# Shaping a nanobody against endoribonuclease YbeY

The target, endoribonuclease YbeY: MILSDEKCDFLESIASFLSPKDVELVFVDSKEMQEINLEQRKQDKTTDVLSFPLENIDESLPLGSVVINVDLAKEKAKELGHSYEEEISLLFIHAMLHLLGFDHENDNGEMREKEKELIEHFNLPKSLIVRTLED

The starting nanobody, numbered sequentially like the target: EVQLVESGGGLVQPGGSLRLSCAASGRYSYVTFEGWFRQAPGKGRELVASIFDFFGSEYYPDSVEGRFTISRDNAKRMVYLQMNSLRAEDTAVYYCAAMYIYSRHKSYVYWGQGTQVTVSS

Modelled complex:
Amino acid sequence: MILSDEKCDFLESIASFLSPKDVELVFVDSKEMQEINLEQRKQDKTTDVLSFPLENIDESLPLGSVVINVDLAKEKAKELGHSYEEEISLLFIHAMLHLLGFDHENDNGEMREKEKELIEHFNLPKSLIVRTLED
Amino acid sequence: EVQLVESGGGLVQPGGSLRLSCAASGRYSYVTFEGWFRQAPGKGRELVASIFDFFGSEYYPDSVEGRFTISRDNAKRMVYLQMNSLRAEDTAVYYCAAMYIYSRHKSYVYWGQGTQVTVSS
């Protein structure tokens, strides 16, 4: 189940497919995102998505927290010619995989293969497959 | 790095109250979670109160709901646990924990050393 102050029913099938645990989902603007991501602020960058695993603290807690920058999601959806919800779905998949322990910087392509699998499974635009989100 | 130090533990009679404090020192970064845990002899560690930074929501398990209150003072880098109506089963070592952002998808959890709370007649 997704715990959020905003409506995100279109993501529930993705969340439940990946984990039985609850996940927190927060939508922020670019200013709020910069305030949260202190390391990225040092490089004068904005960030599209953050994820913070909580499960490692205690099993009774949610899987973790996902923070999505709605400003960048809208810009990317417009730039790439797909819907806002499709962009949010891509960012959410990426974040969920990190919460589940995937790390494309230290793997042999497993995370990117899993992203492709999920994009195809949920009938998201294939153009999202070529788009790689950096950690 | 970040260090967490608990204080305020001690011996208290059933029905009494106690306030625990957790002081944070060292490097500052964004905090996403703050919580209190306890561990009784021969048992696993359990969460008793937490604050999630993004919603500001507080969580309490049923065993302490209505009796324990978590609070924080960000200016002083302090987290508190107010414990009321204490019972013998609340006897444990109490730990504070905080999760600090490390990178976009990684964080560290820091733990205090613990403070003993004993509820006895």
């Amino acid at each position: 189940m997704i715990l959020s102050d905003e409506k995100c029913d279109f993501l529930e099938s993705i969340a439940s497919f990946l984990s039985p645990k609850d996940v927190e989902l927060v939508f922020v603007d670019s200013k709020e995102m910069q305030e949260i991501n202190l390391e990225q602020r040092k490089q004068d960058k904005t960030t599209d998505v953050l994820s913070f695993p909580l499960e490692n603290i205690d099993e009774s807690l949610p899987l973790g927290s996902v923070v999505i920058n709605v400003d960048l999601a809208k810009e990317k959806a417009k730039e790439l010619g797909h819907s806002y919800e499709e962009e949010i779905s891509l960012l959410f998949i990426h974040a969920m995989l990190h919460l589940l322990g995937f790390d494309h910087e230290n793997d042999n392509g497993e995370m990117r293969e899993k992203e492709k699998e999920l994009i195809e499974h949920f009938n998201l635009p294939k153009s999202l497959i070529v788009r790689t989100l950096e950690d | 790095e970040v260090q967490l130090v608990e204080s305020g533990g001690g011996l208290v009679q059933p029905g009494g109250s106690l306030r625990l404090s957790c002081a944070a020192s060292g490097r500052y970064s964004y905090v996403t979670f703050e919580g209190w845990f306890r561990q009784a002899p021969g048992k696993g560690r359990e969460l008793v109160a937490s604050i999630f930074d993004f919603f500001g929501s507080e969580y309490y398990p049923d065993s302490v709901e209505g009796r324990f209150t978590i609070s924080r003072d960000n200016a002083k880098r302090m987290v508190y646990l107010q414990m009321n109506s204490l019972r013998a089963e609340d006897t444990a070592v109490y730990y504070c924990a905080a999760m600090y952002i490390y990178s976009r998808h990684k964080s560290y959890v820091y733990w205090g050393q613990g403070t003993q709370v004993t509820v006895s007649s």

All structures and outcomes here come from a structure prediction model rather than from measurement, and real binding may differ.

## CDR3 and the strand around target F52

Design 1 makes the binder mutations M99R/R104H/K106T. In the parent, M99 rests on target L54 and I57, R104 forms a salt bridge with target D48, and K106 only grazes the surface. The design ranks lower and is discarded. It has no reliable pose, so contacts cannot explain why.

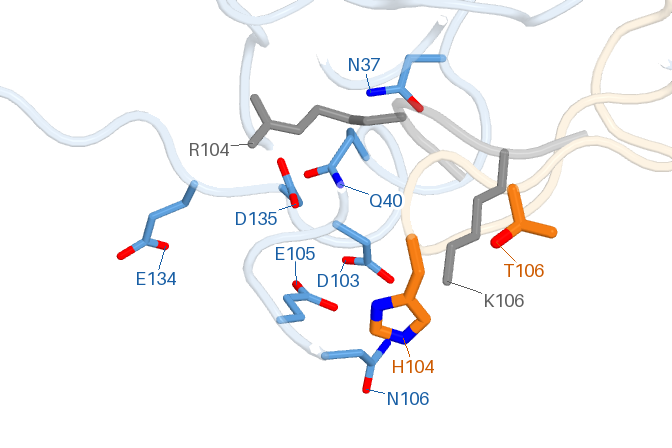
R104H and K106T overlaid on the parent's pose near target Q40, D103 and D135, with old side chains gray, new ones orange and target residues blue. In every panel, a dashed line is a polar contact in that particular model; a bond that most other predictions lack is treated as absent in the text.

Design 2 is T32E/F55L/K106D. Binder T32 touches target F52, F55 spans target S4, D5 and E24 to V26, and K106 is peripheral. It ranks far lower and cannot be placed confidently. Putting a charge against an aromatic ring may contribute.

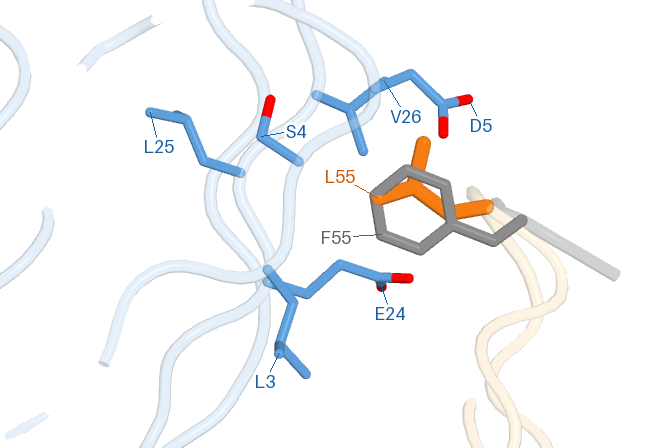
F55L beside target S4, D5, E24 and V26.

Design 3, I101P, replaces a side chain lying against target I36 and F52. It ranks higher and becomes the parent. The pose shifts, P101 meets target Q40 and F52, and binder R104 loses its salt bridge. This lone mutation accounts for the gain, perhaps by reseating CDR3.

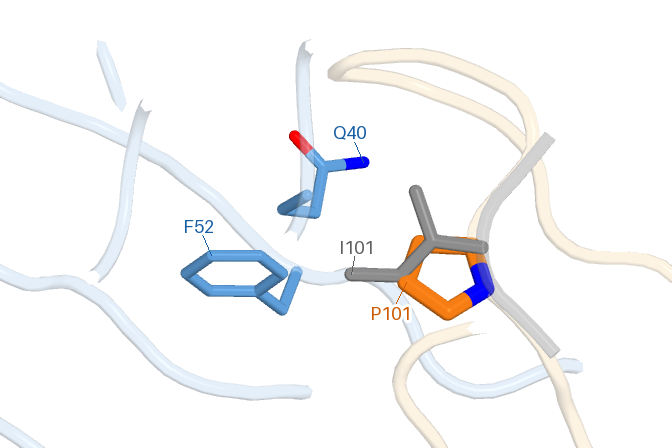
I101P beside target Q40 and F52, with the old binder overlaid on the new pose.

Design 4, D53N/Y102W/S103I, alters three residues with little or no target contact. It ranks far lower. None of the replacements gains a steady contact, and binder R104 loses a backbone hydrogen bond to target S51, suggesting that bulkier neighbors disturb the loop.

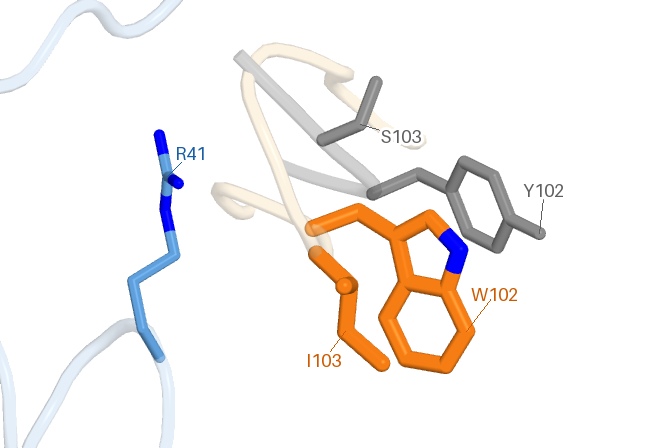
S103I and Y102W near target R41.

## The CDR2 and CDR3 contact patches

Design 5 introduces F52M/S57H/M99Q. Binder F52 sits on target L54 and P62, S57 brushes target E24, and M99 lies along target L54, E55 and I57. The design ranks higher, and all three mutations carry forward. In a shifted pose, M52 adds target E24, H57 reaches target L3, and Q99 hydrogen bonds to the backbone of target P53. An amide plausibly suits exposed backbone, although no mutation can be credited alone.

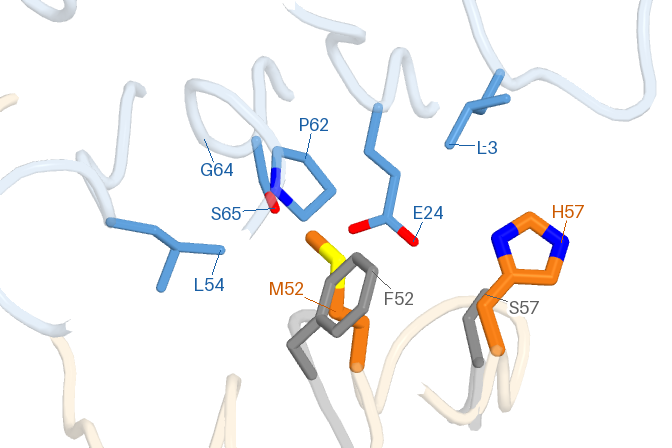
F52M and S57H among target L3, E24, L54 and P62.

In design 6, Y28G/S29P/P101L, the two CDR1 residues begin without steady contacts, while P101 touches target F52. The result ranks far lower. L101 keeps that contact, but binder Y30 moves from target I36 to Q40. Adjacent glycine and proline may reshape CDR1 unfavorably.

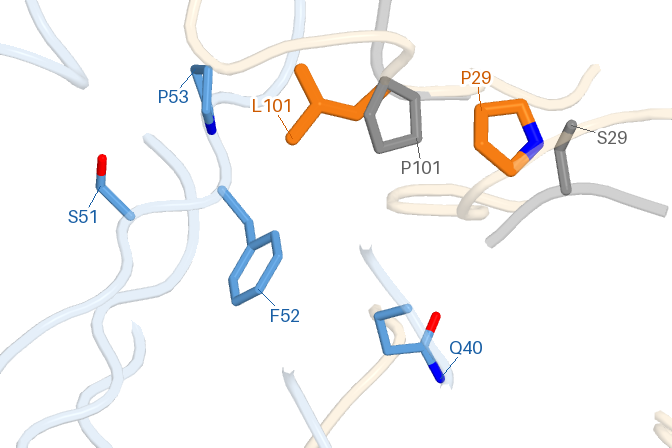
P101L and S29P with target Q40, F52 and P53, the old binder overlaid on the new pose.

Design 7 is H105Y/S107P/V109T. H105 contacts target V49, L50 and H98 and hydrogen bonds to target S51; S107 skims target F52, and V109 leans on target I57. It ranks far below the parent. Y105 meets target H98 and D135, P107 lies along target P53 to E55, and T109 hydrogen bonds to target E55. Lost hydrophobic contacts with target I57 and L61 may outweigh these additions.

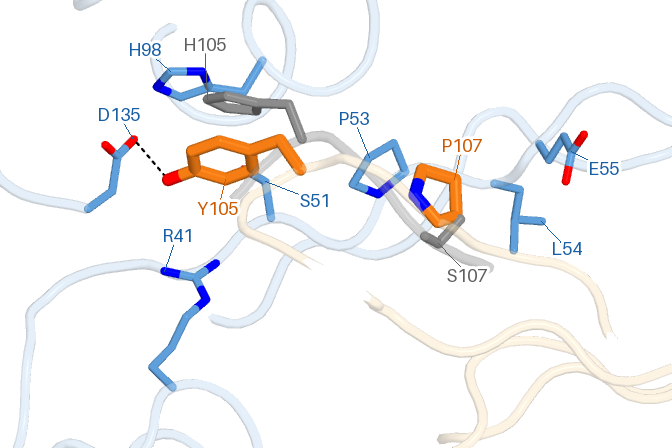
H105Y and S107P near target P53, E55, H98 and D135, the old binder overlaid on the new pose.

Design 8 combines Y30G/F55G/P101L. Y30 touches target I36, F55 covers the patch around target E24, and P101 meets target F52. It ranks higher and is the new parent. The pose shifts again: G55 makes a backbone hydrogen bond to target E24, L101 spans target Q40, F52 and P53, and binder L47 gains a backbone hydrogen bond to target D58. Removing two rings may let the backbone settle closer.

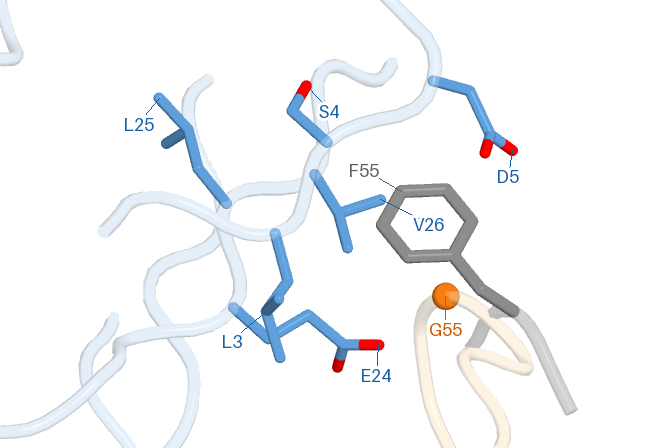
F55G beside target D5, E24 and V26.

Design 9 tests F54L/S107P/Y108K. F54 nestles among target I36, Q40, F52, S65 and V67, S107 hydrogen bonds to target P53 and E55, and Y108 has no steady partner. It ranks about level, so the parent stays. L54 retains only target F52, P107 trades hydrogen bonds for packing, and K108 remains unengaged. Gains and losses may cancel.

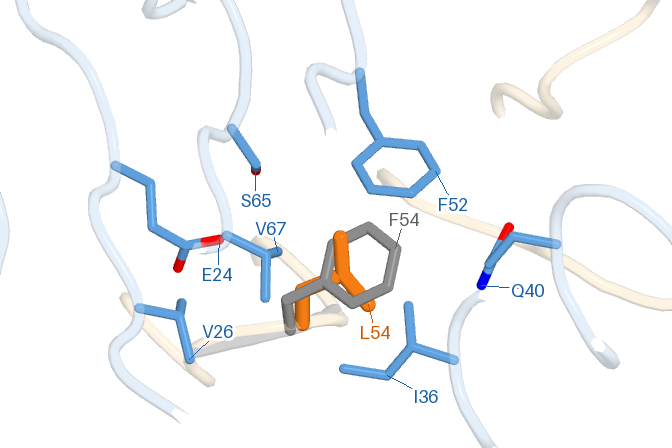
F54L among target I36, Q40, F52, S65 and V67.

## Around the target's L54 to P62 loop

Design 10 is F33R/S107N/V109G. F33 lies against target L54 and L61, S107 bonds to target P53 and E55, and V109 touches target E55 and I57. It ranks far lower, with no dependable pose. A charge facing leucines and the removal of the valine side chain are both plausible costs.

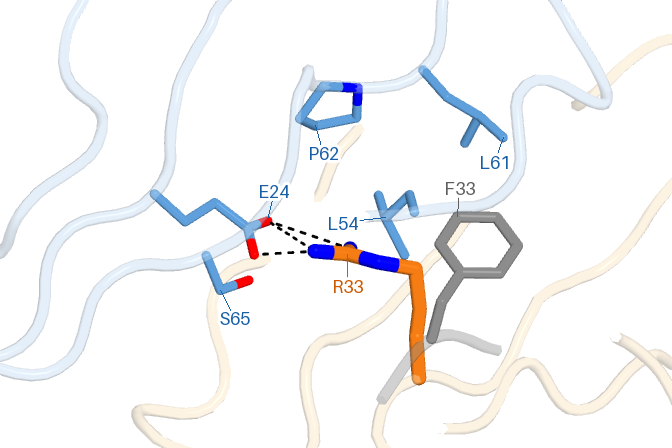
F33R near target L54, L61 and P62.

Design 11, Q99I/L101W/V109Y, changes Q99, now hydrogen bonded to the backbone of target E55, along with L101 by target F52 and V109 by target I57. This too ranks far lower. I99 touches target L54 and I57, W101 reaches target R41, and Y109 keeps the valine's partners. The lost hydrogen bond or added bulk may be responsible, and binder L47 also leaves target D58.

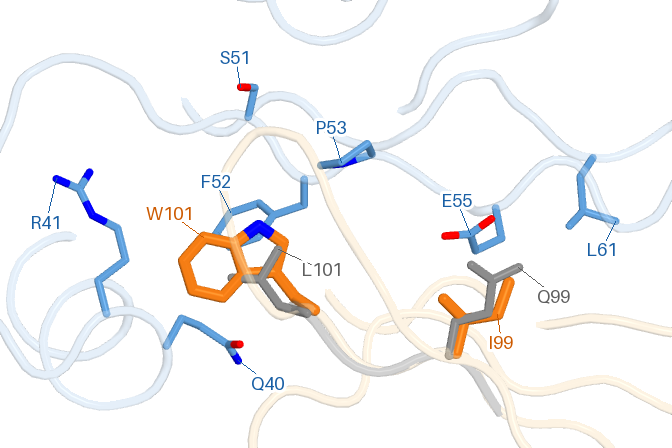
L101W and Q99I with target Q40, R41, F52 and E55.

Design 12 joins F54L/H105Y/S107P. F54 and S107 start as in design 9, while H105 hydrogen bonds to target H98 and the backbone of target F102. The ranking is essentially unchanged, and the parent is kept. L54 touches target Q40 and F52, P107 again lines target P53 to E55, and Y105 hydrogen bonds to target H98 and D135. Tolerance of the latter two mutations casts suspicion on V109T in design 7, though the parents differ.

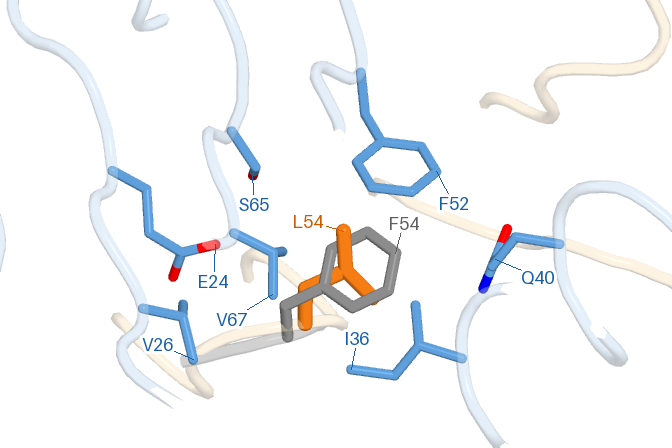
F54L near target I36, Q40, F52 and V67.

Design 13 makes M52N/H57Y/Q99V. M52 fits among target E24, L54, P62 and G64, H57 hydrogen bonds to target D5 and E24, and Q99 bonds to target E55. It falls far lower in rank, and its placement is uncertain. It may sacrifice both nonpolar packing and well-placed hydrogen bonds.

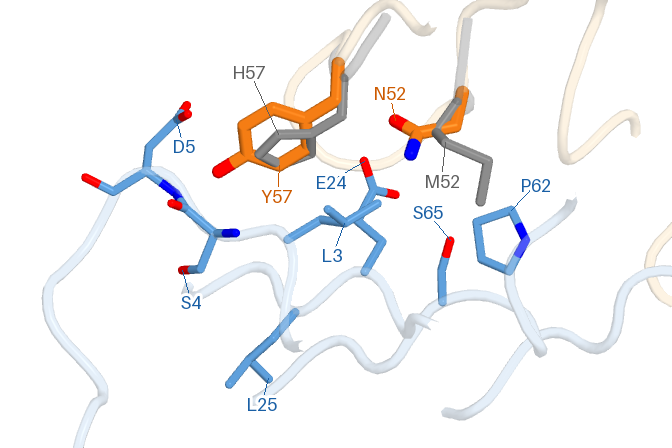
M52N and H57Y overlaid on the parent's pose near target D5, E24 and P62.

## CDR1 and the tip of CDR3

Design 14 is S29I/G55K/R104K. S29 hydrogen bonds to target K42, G55 bonds to target E24, and R104 pairs with target D135 near the like-charged target R41. It ranks far lower. K104 preserves the salt bridge, but I29 and K55 merely rest on target K42 and V26, respectively. Their lost hydrogen bonds may explain the drop.

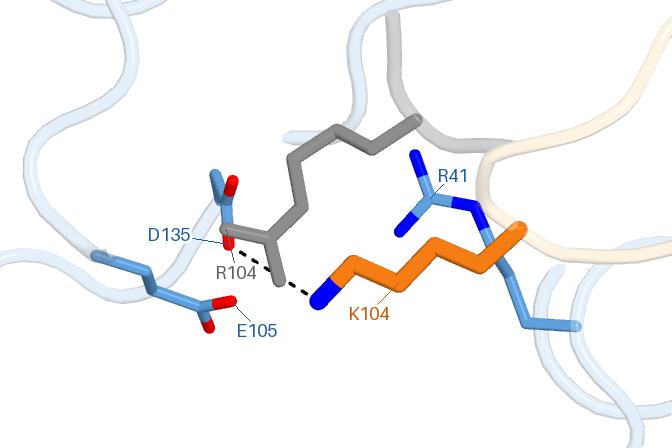
R104K near target R41, E105 and D135, the old binder overlaid on the new pose.

Design 15, F33V/Q99F/S107P, replaces the ring against target L54 and L61 and two hydrogen bond partners of target E55. It ranks far lower as well. V33 reaches only target L54, F99 touches target I57 and L61, and P107 has no steady contact. The new packing apparently cannot make up for those losses.

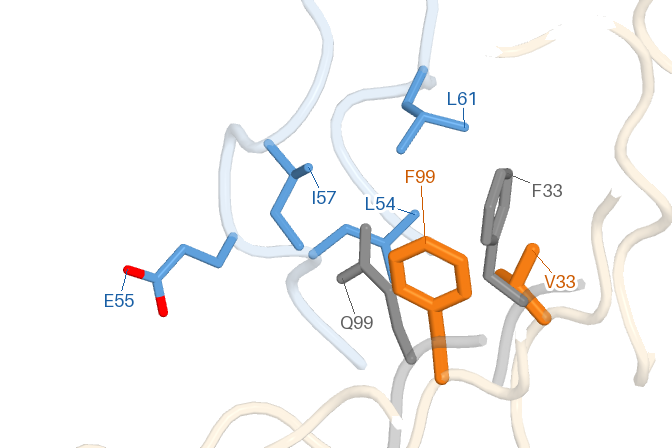
Q99F and F33V beside target L54, E55, I57 and L61.

Design 16 introduces Y28G/V31P/H105Y. Y28 lacks a steady contact, V31 grazes target Q40, and H105 bonds to target H98 and F102. The design ranks higher and is kept. Y105 rests on target H98 and hydrogen bonds to target D103. G28 and P31 make no steady contacts, yet binder G30 gains backbone hydrogen bonds to target E39 and Q40, suggesting a better CDR1 shape.

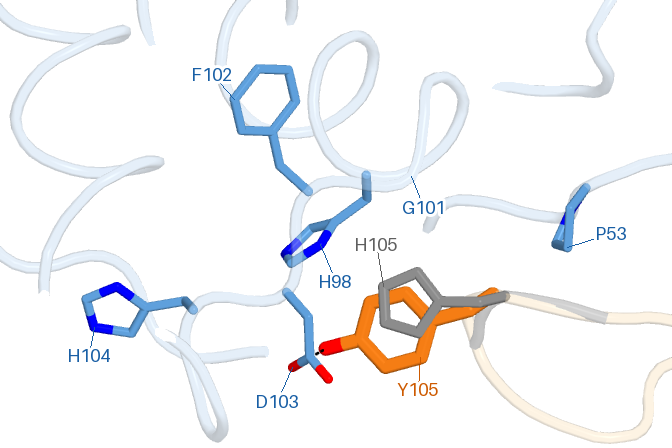
H105Y among target H98, F102 and D103.

## The whole interface

Design 16 is the best overall and ranks far higher than the start: EVQLVESGGGLVQPGGSLRLSCAASGRGSGPTFEGWFRQAPGKGRELVASIMDFGGHEYYPDSVEGRFTISRDNAKRMVYLQMNSLRAEDTAVYYCAAQYLYSRYKSYVYWGQGTQVTVSS

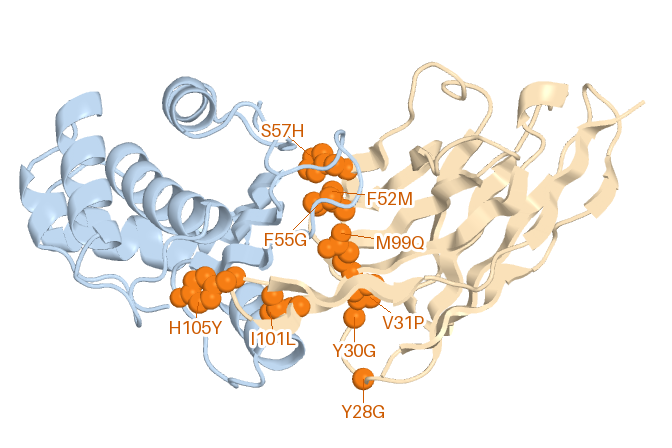
The final complex, with the target pale blue, the binder pale orange and side chains that differ from the start as orange spheres.

The predictions favor a hydrophobic center: binder F33 and M52 against target L54, V109 and framework F37 against target I57, and F54 and L101 around target F52. Leucine appears tolerable at binder position 54.

Around this center they favor polar partners: binder H57 for target D5 and E24, Q99 and S107 for the target backbone from P53 to E55, R104 for target E105 and D135, and Y105 for target D103. Glycine at binder positions 30 and 55 suits close backbone hydrogen bonding.

They disfavor designs that shrink or charge binder F33, replace V109, make Q99 hydrophobic, put proline or isoleucine at binder position 29, or add bulk at binder positions 102 and 103. Each of these changes comes with other mutations, so these warnings remain inferences.